# An antibody Fv against replication initiator protein A

The binder covered a surface of bacterial replication initiator protein A where a short helix ran into an exposed loop and then a small sheet. The target sequence, possibly a single domain of the protein, was: GLERALYRIARKHAGMQRGGWTCRVEVLRDKTGSDAQPKEFNRMLRRVIEADQHPDYAMGLTETTDKSPAVLFRLRGEAEALALAERMRAEEERRARFDAERKRAEEVDAHMDRLAGRS

The starting design was an antibody Fv: VH: QVQLQQSGPGLVKPSQTLSLTCGISGDSVSNGGYLWNWLRQSPSRGLEWLGRTYRVSTWINDYAVSMKSRITINPDTSRNQFSLQLNSVTPEDTAVYYCARYPIPAIDEPEDYSVVWGRGTLVTVSS VL: QSVLTQPPSASGTPGQRVTISCSGSSSNIGSNDVNWYQQVPGKPPKLLIYYDNKRASGVSDRFSGSKSGTSASLAISGLQSEDEADYYCEAGDSSTNEDVFGGGTKLTVL

Co-folded model of the target and the binder:
């Protein structure tokens, strides 16, 4: 999908420097091989950028010097990579807690159904 | 044309905070195509990069490893400027300080690559 | 101490070709583009070369840049008295996310 294609592009140009490197959105659409309309592509692109989950690369919406929409690609620094890892671990813990609570709720419901003579 | 105008005191006492401001005309500090840098220069150390701020979805700061514990760079979009604060200065922080606008490299980028420098501000750290 | 290593001085006579070296590592010059600056006393640096070998607008074709491995070089042909200045190399560093400079080279035209 789009996310994987964007990270492939980022890896190809890794090591370009001084805060990262940019590519115009219209050029990215061509480079990713997307046949989506511009509005749909832009929506998908924003979702990938906001997710911000790749361990090595960060992306951000920006603009070129002539004000065309662009994406900034950069390598994460060591401290940033550690912070991302902590955020991802916290998110996994929250999801696991939510799933455990849901599972407990299902077990209570099943128990209540047995007490009421259903099943 | 883009111009950078620096301001701030030229004399700071040891242990105090050095504060400088770089005003921008002809461009916006929020322009995502550019990095907004502070540097300094002394006869003994030459040119040193201190750090930068730049606008993507959020503001990003990168600081020199040697400076991280003492430095803060802040953009001010309402005044169209960015500032440098360097805490706990010593005489070794005496230098000419520069702000500079660097382009972010672009893989599909046009021809016009330029770096714009402020005039420099001599800051002396002395009792 | 500067991250990139330059000779502290260089010299030549009018008309000669002079080169100034800049040595770094795989994390900076080896994987990042090099800029070169000229600085005349009392003025801020002036960009000469960017992207290793591209001349900035208005810069004479007597100036050229090159890179091999972890080393970069600035060459000045047809040396002139106004070339007497300090010269700095600069590159990003991918391991620290810093921008690093050489110690500078004072060029004297004899």
């Amino acid at each position: 999908g789009l996310e994987r294609a964007l990270y492939r592009i980022a890896r190809k140009h890794a090591g370009m420097q001084r805060g990262g490197w940019t590519c115009r959105v219209e050029v990215l659409r061509d480079k990713t091989g997307s046949d989506a309309q511009p509005k749909e592509f832009n929506r998908m692109l924003r979702r990938v950028i906001e997710a911000d989950q790749h361990p090595d690369y960060a992306m951000g919406l920006t603009e070129t010097t002539d004000k065309s929409p662009a994406v900034l690609f950069r390598l994460r620094g060591e401290a940033e990579a550690l912070a991302l890892a902590e955020r991802m671990r916290a998110e996994e813990e929250r999801r696991a807690r939510f799933d455990a609570e849901r599972k407990r709720a299902e077990e209570v419901d099943a128990h209540m159904d047995r007490l009421a003579g259903r099943s | 044309q883009v111009q950078l105008q620096q301001s701030g005191p030229g004399l700071v006492k040891p242990s105090q905070t050095l504060s400088l401001t770089c005003g921008i005309s002809g461009d916006s500090v929020s322009n995502g195509g550019y990095l907004w840098n502070w540097l300094r220069q002394s006869p003994s150390r030459g040119l040193e990069w201190l750090g930068r701020t730049y606008r993507v979805s959020t503001w990003i700061n990168d600081y020199a490893v040697s400076m991280k514990s003492r430095i803060t760079i802040n953009p001010d979009t309402s005044r169209n400027q960015f500032s440098l604060q360097l805490n706990s200065v010593t005489p070794e922080d005496t230098a000419v300080y520069y702000c500079a606008r660097y382009p972010i490299p672009a893989i599909d980028e046009p021809e016009d690559y330029s770096v714009v420098w402020g005039r420099g501000t001599l800051v002396t750290v002395s009792s | 101490q500067s991250v990139l290593t330059q000779p502290p001085s260089a010299s030549g006579t009018p008309g000669q070709r002079v080169t100034i070296s800049c040595s770094g590592s795989s994390s900076n010059i080896g994987s990042n583009d090099v800029n070169w600056y000229q600085q005349v006393p009392g003025k801020p640096p002036k960009l000469l070369i960017y992207y290793d070998n591209k001349r900035a607008s208005g810069v004479s074709d007597r100036f050229s840049g090159s890179k091999s491995g972890t080393s970069a070089s600035l060459a000045i042909s047809g040396l002139q008295s106004e070339d007497e200045a300090d010269y700095y190399c600069e590159a990003g560093d991918s391991s620290t996310n810093e921008d690093v400079f050489g110690g500078g080279t004072k060029l004297t035209v004899l």

Numbering ran sequentially along each chain, without an antibody scheme. All structures were models, and each gain, loss or tie in binding was computed rather than measured.

At the start, heavy-chain CDR-H3 lay along the target strand from Trp21 to Arg24, while both antibody chains surrounded Arg18 in the target's exposed loop.

## CDR-H3 and the light-chain rim

Trial 1 combined heavy-chain A106Q with light-chain N32S and S95R. Against the target, this variant was predicted to perform better than the starting design. Heavy-chain Ala106 had only grazed target Thr22, whereas the longer Gln106 reached target Thr64. Light-chain Ser32 gave up the asparagine's contact with target Gln17 and just brushed Gly15. Light-chain Arg95 formed a salt bridge with target Glu78, where serine had made no lasting contact.

Elsewhere, light-chain Asn97 gained a hydrogen bond to the backbone of target Leu75, and heavy-chain Ile107 left target Lys31. The added reach and charge pairing plausibly helped, but no substitution was tested alone. All three were carried forward as the parent sequence.

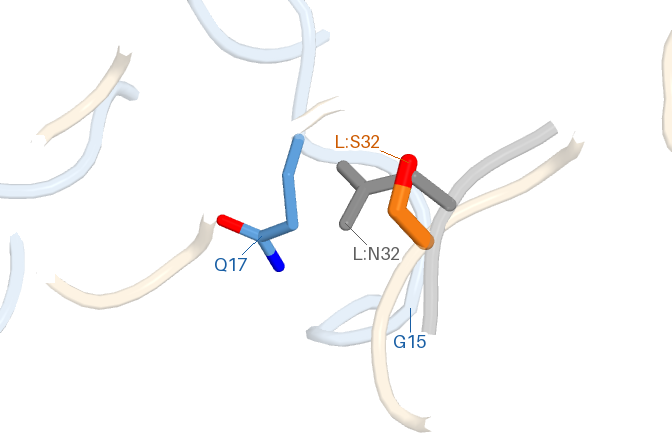
Light-chain N32S is shown beside target Gly15 and Gln17, with the old side chain gray, the new one orange and target residues blue. In every panel, a dashed line is a polar contact in that particular model; only those that persist from model to model count as bonds in the text.

Trial 2 gave the binder light-chain S94F, which was predicted to make it bind worse than the parent sequence. Serine had rested against target Gln17, and phenylalanine lay against target Leu75 instead. Heavy-chain Tyr54 gained contact with target Leu72, but light-chain Asn97 lost its hydrogen bond to Leu75. The new hydrophobic contacts apparently did not repay the polar ones displaced.

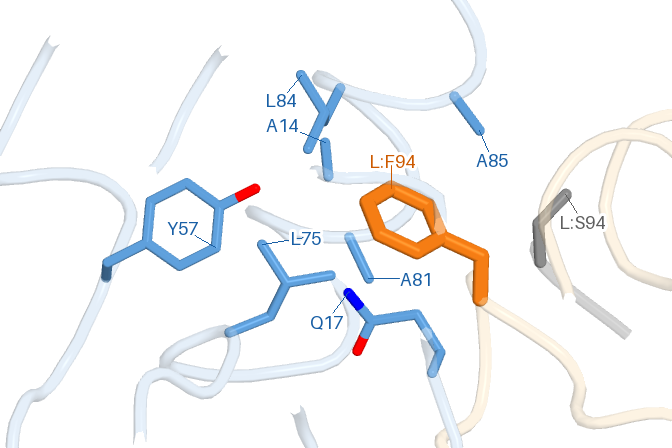
Light-chain S94F is shown among target residues including Gln17, Tyr57 and Leu75.

Trial 3 combined heavy-chain I107P and D108E with light-chain A91D. Computationally, this variant bound comparably to the parent sequence and, like every tie, was not kept. Heavy-chain Pro107 stayed against target His13 and Trp21 but, lacking an amide hydrogen, lost the backbone hydrogen bond to Thr22. Heavy-chain Glu108 traded a salt bridge with target Arg24 for bridges with Lys12 and Lys31. Light-chain Asp91 paired with target Arg18, which lost contact with heavy-chain Tyr102. Gains and losses may have cancelled.

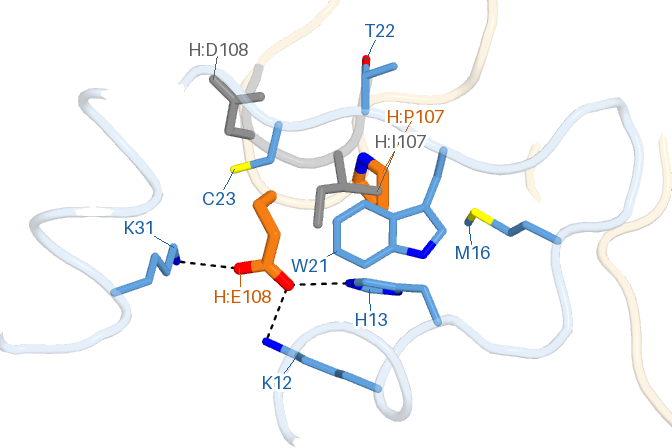
Heavy-chain I107P and D108E are shown with target residues including Lys12, His13, Trp21, Thr22 and Lys31.

## The light chain at the end of the target helix

Trial 4 introduced light-chain S31D, which left predicted binding essentially unchanged relative to the parent sequence. Serine and aspartate both only skimmed the target from Ala14 to Gln17, so the added charge had no evident partner.

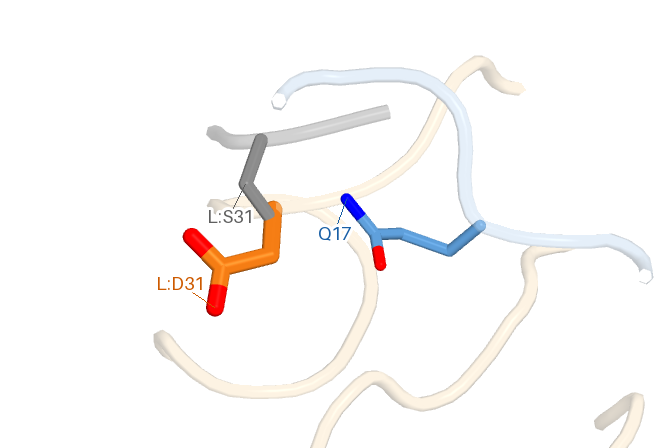
Light-chain S31D is shown near target Gln17.

In trial 5, the light-chain S31F variant performed on par with the parent sequence in the prediction. Unlike serine, the ring settled against target Ala14, Gly15 and Leu75, and light-chain Asp33 gained a backbone hydrogen bond with Gly15. However, heavy-chain Tyr34 and Tyr102 lost their respective contacts with target Thr65 and Arg18, possibly offsetting the local gain.

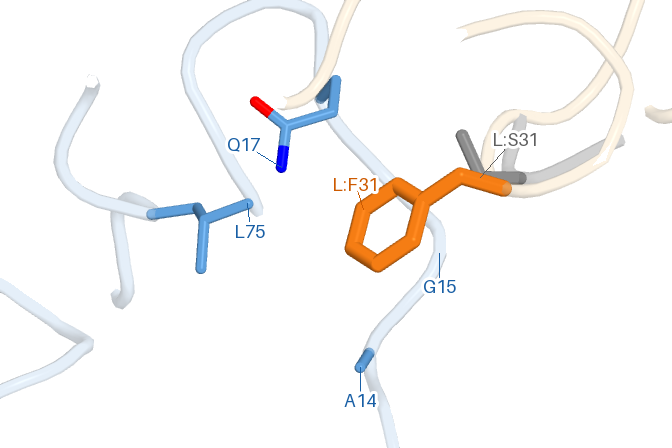
Light-chain S31F is shown with target Ala14, Gly15, Gln17 and Leu75.

Given light-chain S31G in trial 6, the binder was expected to bind much like the parent sequence. Glycine retained only glancing contact with target Ala14 and Gly15. Since an acid, an aromatic ring and no side chain all tied with serine, this position appeared permissive.

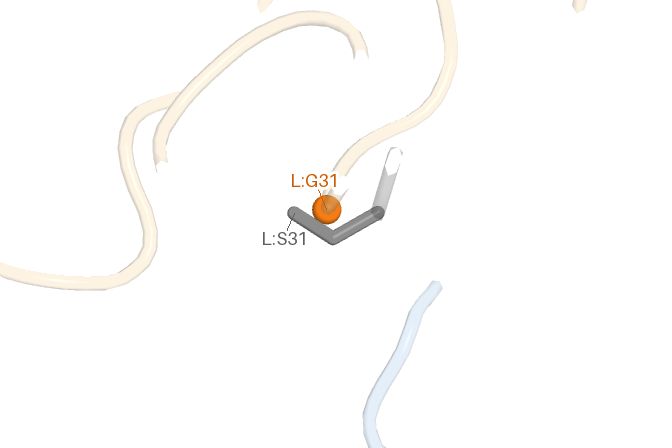
Light-chain S31G is shown with no target residue close enough to be drawn.

Trial 7 tested light-chain Y51D, and its computed binding was comparable to that of the parent sequence. Tyrosine had leaned on target Met16, while aspartate made no persistent contact. That ring-to-methionine contact therefore seemed dispensable in this background.

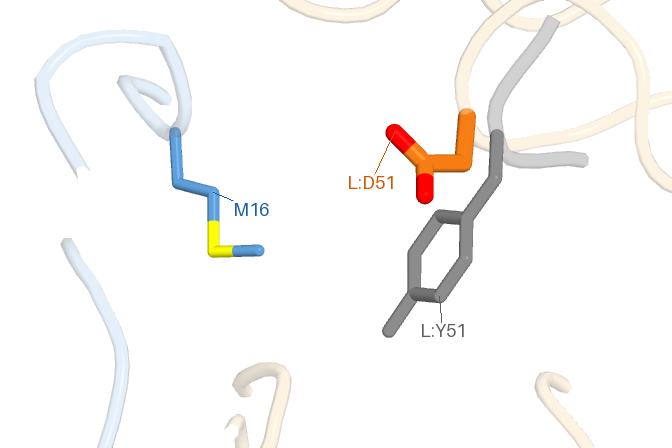
Light-chain Y51D is shown beside target Met16.

## The target sheet and the neighbouring helix

Trial 8 combined heavy-chain Y54S and I104P with light-chain G92A. Carrying these, the binder was severely impaired in predicted binding relative to the parent sequence. Heavy-chain Ile104 had nestled against target Trp21, Thr22 and Leu72, but proline scarcely reached Thr22. Heavy-chain Ser54 lost the tyrosine's faint contacts, and heavy-chain Tyr34 left target Thr65, although light-chain Ala92 made closer contact with target Arg18. Uncovering the sheet's hydrophobic patch was a likely cause, though the trial did not isolate it.

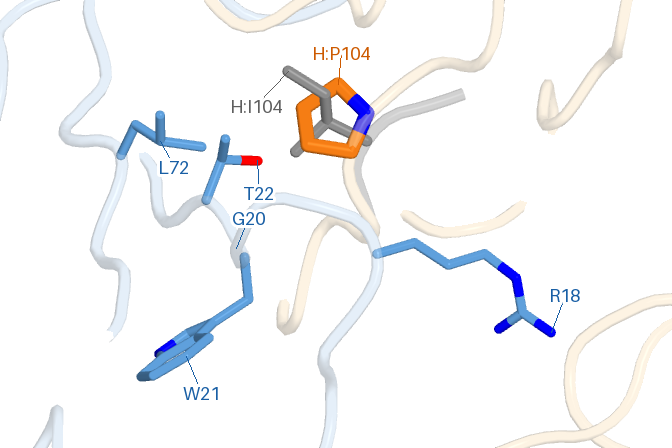
Heavy-chain I104P is shown with target residues including Trp21, Thr22 and Leu72.

In trial 9, the light-chain S32L variant was predicted to outperform the parent sequence. Serine had hardly reached target Gly15, whereas leucine lay against it. Glycine leaves its backbone exposed, and a larger nonpolar side chain may have covered that surface better. Light-chain Arg95 also gained close contact with target Glu78, while heavy-chain Tyr34 left target Thr65 and light-chain Glu90 lost a hydrogen bond to target Arg18. This variant became the parent sequence.

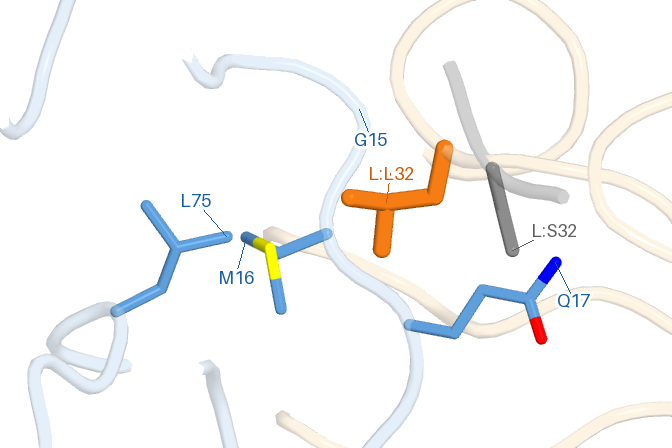
Light-chain S32L is shown with target Gly15, Met16, Gln17 and Leu75.

Trial 10 gave the binder light-chain D33H, with no appreciable difference expected in binding. Aspartate had made backbone hydrogen bonds with target Gly15 and Gln17. Histidine bonded to target Gly15 and Arg18 and rested against Gly15 and Met16, while light-chain Glu90 recovered its bond to Arg18. One polar network seemed to replace another of similar worth.

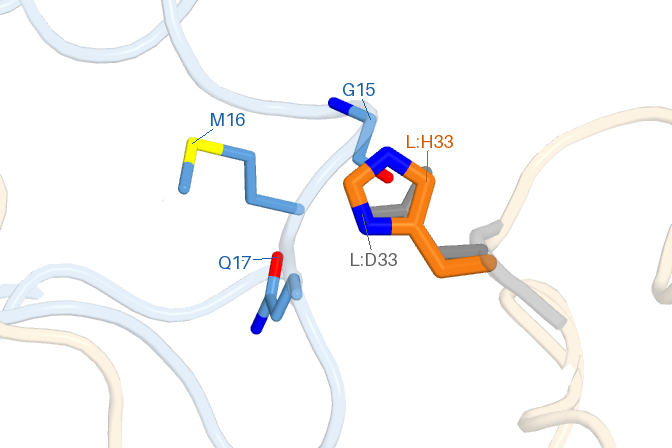
Light-chain D33H is shown with target Gly15, Met16 and Gln17.

Trial 11 combined heavy-chain Y102L and Q106T with light-chain S31G. Computationally, it bound less favorably than the parent sequence. Heavy-chain Leu102 lost the tyrosine's contact with target Arg18, and the shorter heavy-chain Thr106 no longer reached target Thr64. Light-chain Asp99 also loosened against Arg18, and gains elsewhere, including a hydrogen bond from heavy-chain Tyr54 to target Gly19, did not compensate. Light-chain position 31 remained peripheral and S31G had been neutral earlier, so one or both heavy-chain substitutions were probably responsible.

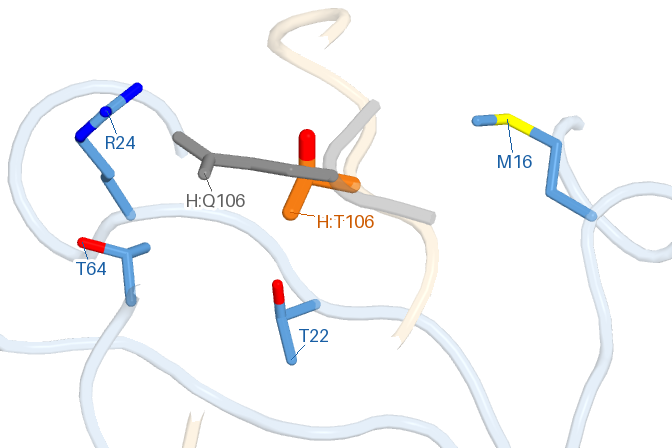
Heavy-chain Q106T is shown with target Met16, Thr22, Arg24 and Thr64.

## Around target Gly19 and Glu78

Carrying heavy-chain L35F in trial 12, the binder was impaired in modelled binding relative to the parent sequence. Leucine and phenylalanine both sat against target Gly19, and light-chain Asn35 gained a hydrogen bond to target Arg18. The contacts did not explain the decline.

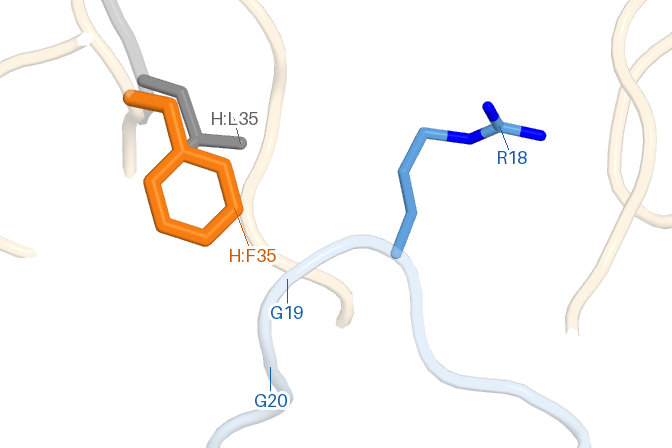
Heavy-chain L35F is shown with target Arg18, Gly19 and Gly20.

Trial 13 combined heavy-chain Y54F with light-chain L32S and S94T, and the variant was predicted to perform on par with the parent sequence. Light-chain Ser32 lost the leucine's contact with target Gly15, and light-chain Arg95 disengaged from target Glu78. In exchange, heavy-chain Phe54 made firmer contact with target Gly19 and Arg74, light-chain Thr94 met target Leu75, and heavy-chain Asp62 formed a salt bridge with Arg74. The tie probably reflected compensation across the interface.

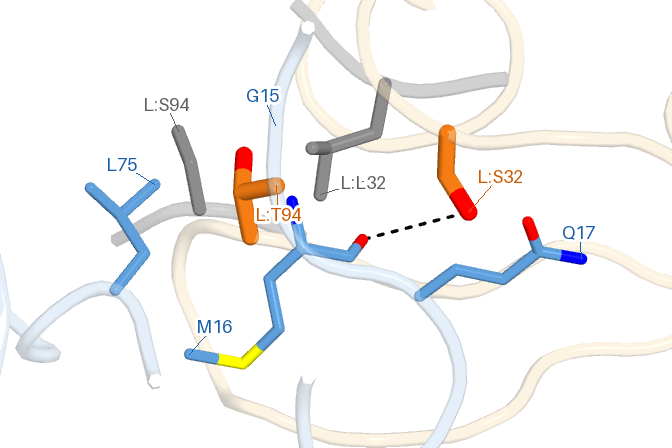
Light-chain L32S and S94T are shown with target Gly15, Met16, Gln17 and Leu75.

Given light-chain R95P in trial 14, the binder was expected to bind worse than the parent sequence. Proline preserved the backbone hydrogen bond with target Glu78 but lost the arginine's salt bridge and side-chain packing. This suggested that the long, positive side chain contributed, although proline's rigidity might also have mattered.

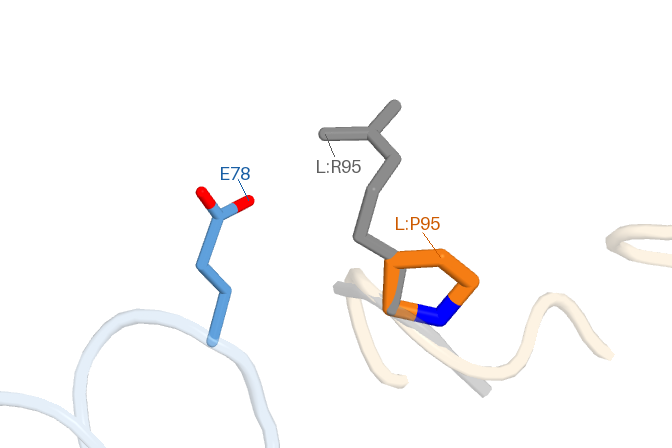
Light-chain R95P is shown beside target Glu78.

Trial 15 tested heavy-chain L35A, which computationally bound about as well as the parent sequence. Alanine gave up the leucine's contact with target Gly19, while heavy-chain Ser57 gained a hydrogen bond to the backbone of target Leu61. Taken with L35F, this suggested that the position tolerated a smaller side chain more readily than a larger one.

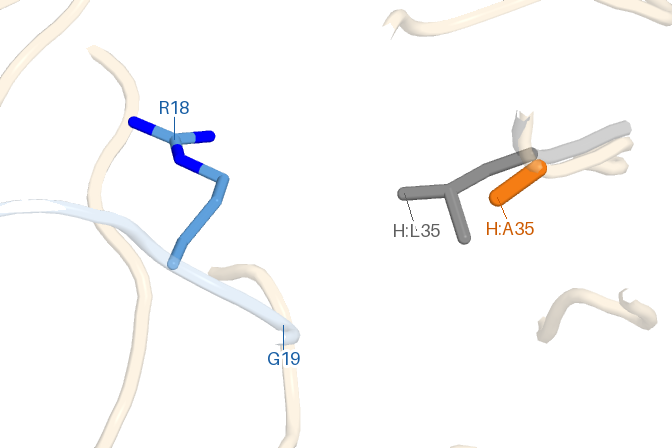
Heavy-chain L35A is shown with target Arg18 and Gly19.

## The strand edge and target Arg18

Trial 16 combined heavy-chain S57I, I107N and E109Y, leaving predicted binding weaker than that of the parent sequence. Heavy-chain Asn107 kept the backbone hydrogen bond with target Thr22 but lost the isoleucine's contacts with target His13, Trp21 and Cys23. Heavy-chain Ile57 added packing against target Leu61, and heavy-chain Tyr109 lost the glutamate's faint contact with target Arg24. Heavy-chain Val56, Pro105 and Asp108 also lost some packing against the sheet. A polar amide probably suited this largely nonpolar patch poorly, though I107N was not tested alone.

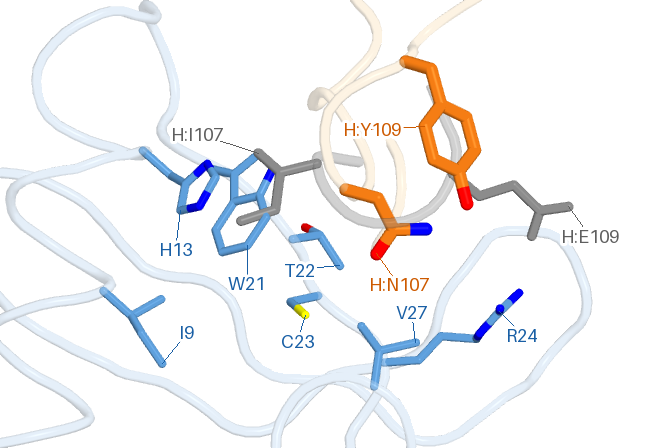
Heavy-chain I107N and E109Y are shown with target residues including His13, Trp21, Thr22, Cys23 and Arg24.

In trial 17, the light-chain D99T variant was predicted to perform better than the parent sequence, and it was kept. Aspartate had formed a salt bridge with target Arg18, which threonine only grazed. Meanwhile, heavy-chain Arg52 gained a hydrogen bond to the Arg18 backbone, and light-chain Tyr51 gained contact with target Met16. Light-chain Glu90 paired with Arg18 in the resulting model, so the aspartate may have been redundant, and removing it may have let the target loop settle more favorably.

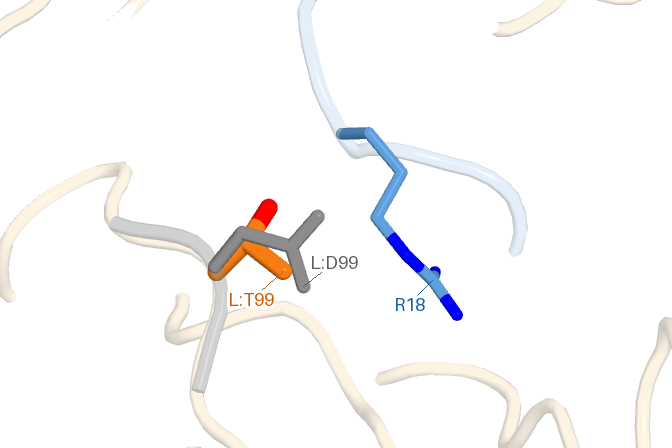
Light-chain D99T is shown beside target Arg18.

## The whole interface

The best design came from trial 17 and carried heavy-chain A106Q with light-chain N32L, S95R and D99T. It was predicted to bind far better than the start, with moderate confidence in the modelled interface.

Its sequence was: VH: QVQLQQSGPGLVKPSQTLSLTCGISGDSVSNGGYLWNWLRQSPSRGLEWLGRTYRVSTWINDYAVSMKSRITINPDTSRNQFSLQLNSVTPEDTAVYYCARYPIPQIDEPEDYSVVWGRGTLVTVSS VL: QSVLTQPPSASGTPGQRVTISCSGSSSNIGSLDVNWYQQVPGKPPKLLIYYDNKRASGVSDRFSGSKSGTSASLAISGLQSEDEADYYCEAGDSRTNETVFGGGTKLTVL

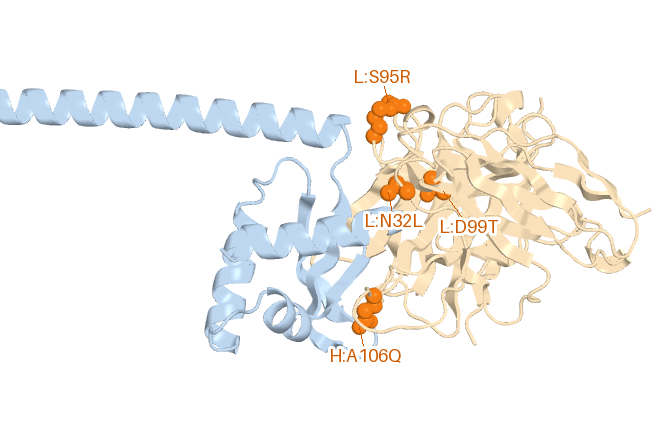
The whole final complex is shown with the target pale blue, the binder pale orange and the side chains that differ from the start as orange spheres.

Overall, the predictions favored a CDR-H3 that paired its backbone with target Thr22 and covered the surface around Trp21 with nonpolar side chains, namely heavy-chain Ile104, Pro105 and Ile107. Beside them, heavy-chain Gln106 reached target Thr64, and acidic heavy-chain Asp108 met target Arg24. On the light chain, they favored leucine at 32 over target Gly15, arginine at 95 beside target Glu78, and neutral threonine at 99, with light-chain Glu90 left to pair with target Arg18.

The predictions disfavored phenylalanine at heavy-chain 35 or light-chain 94 and proline at light-chain 95. Combined substitutions also argued, less directly, against proline at heavy-chain 104, asparagine at heavy-chain 107, and heavy-chain Y102L together with Q106T. Light-chain positions 31, 33 and 51 tolerated the replacements tried, but none of those improved predicted binding.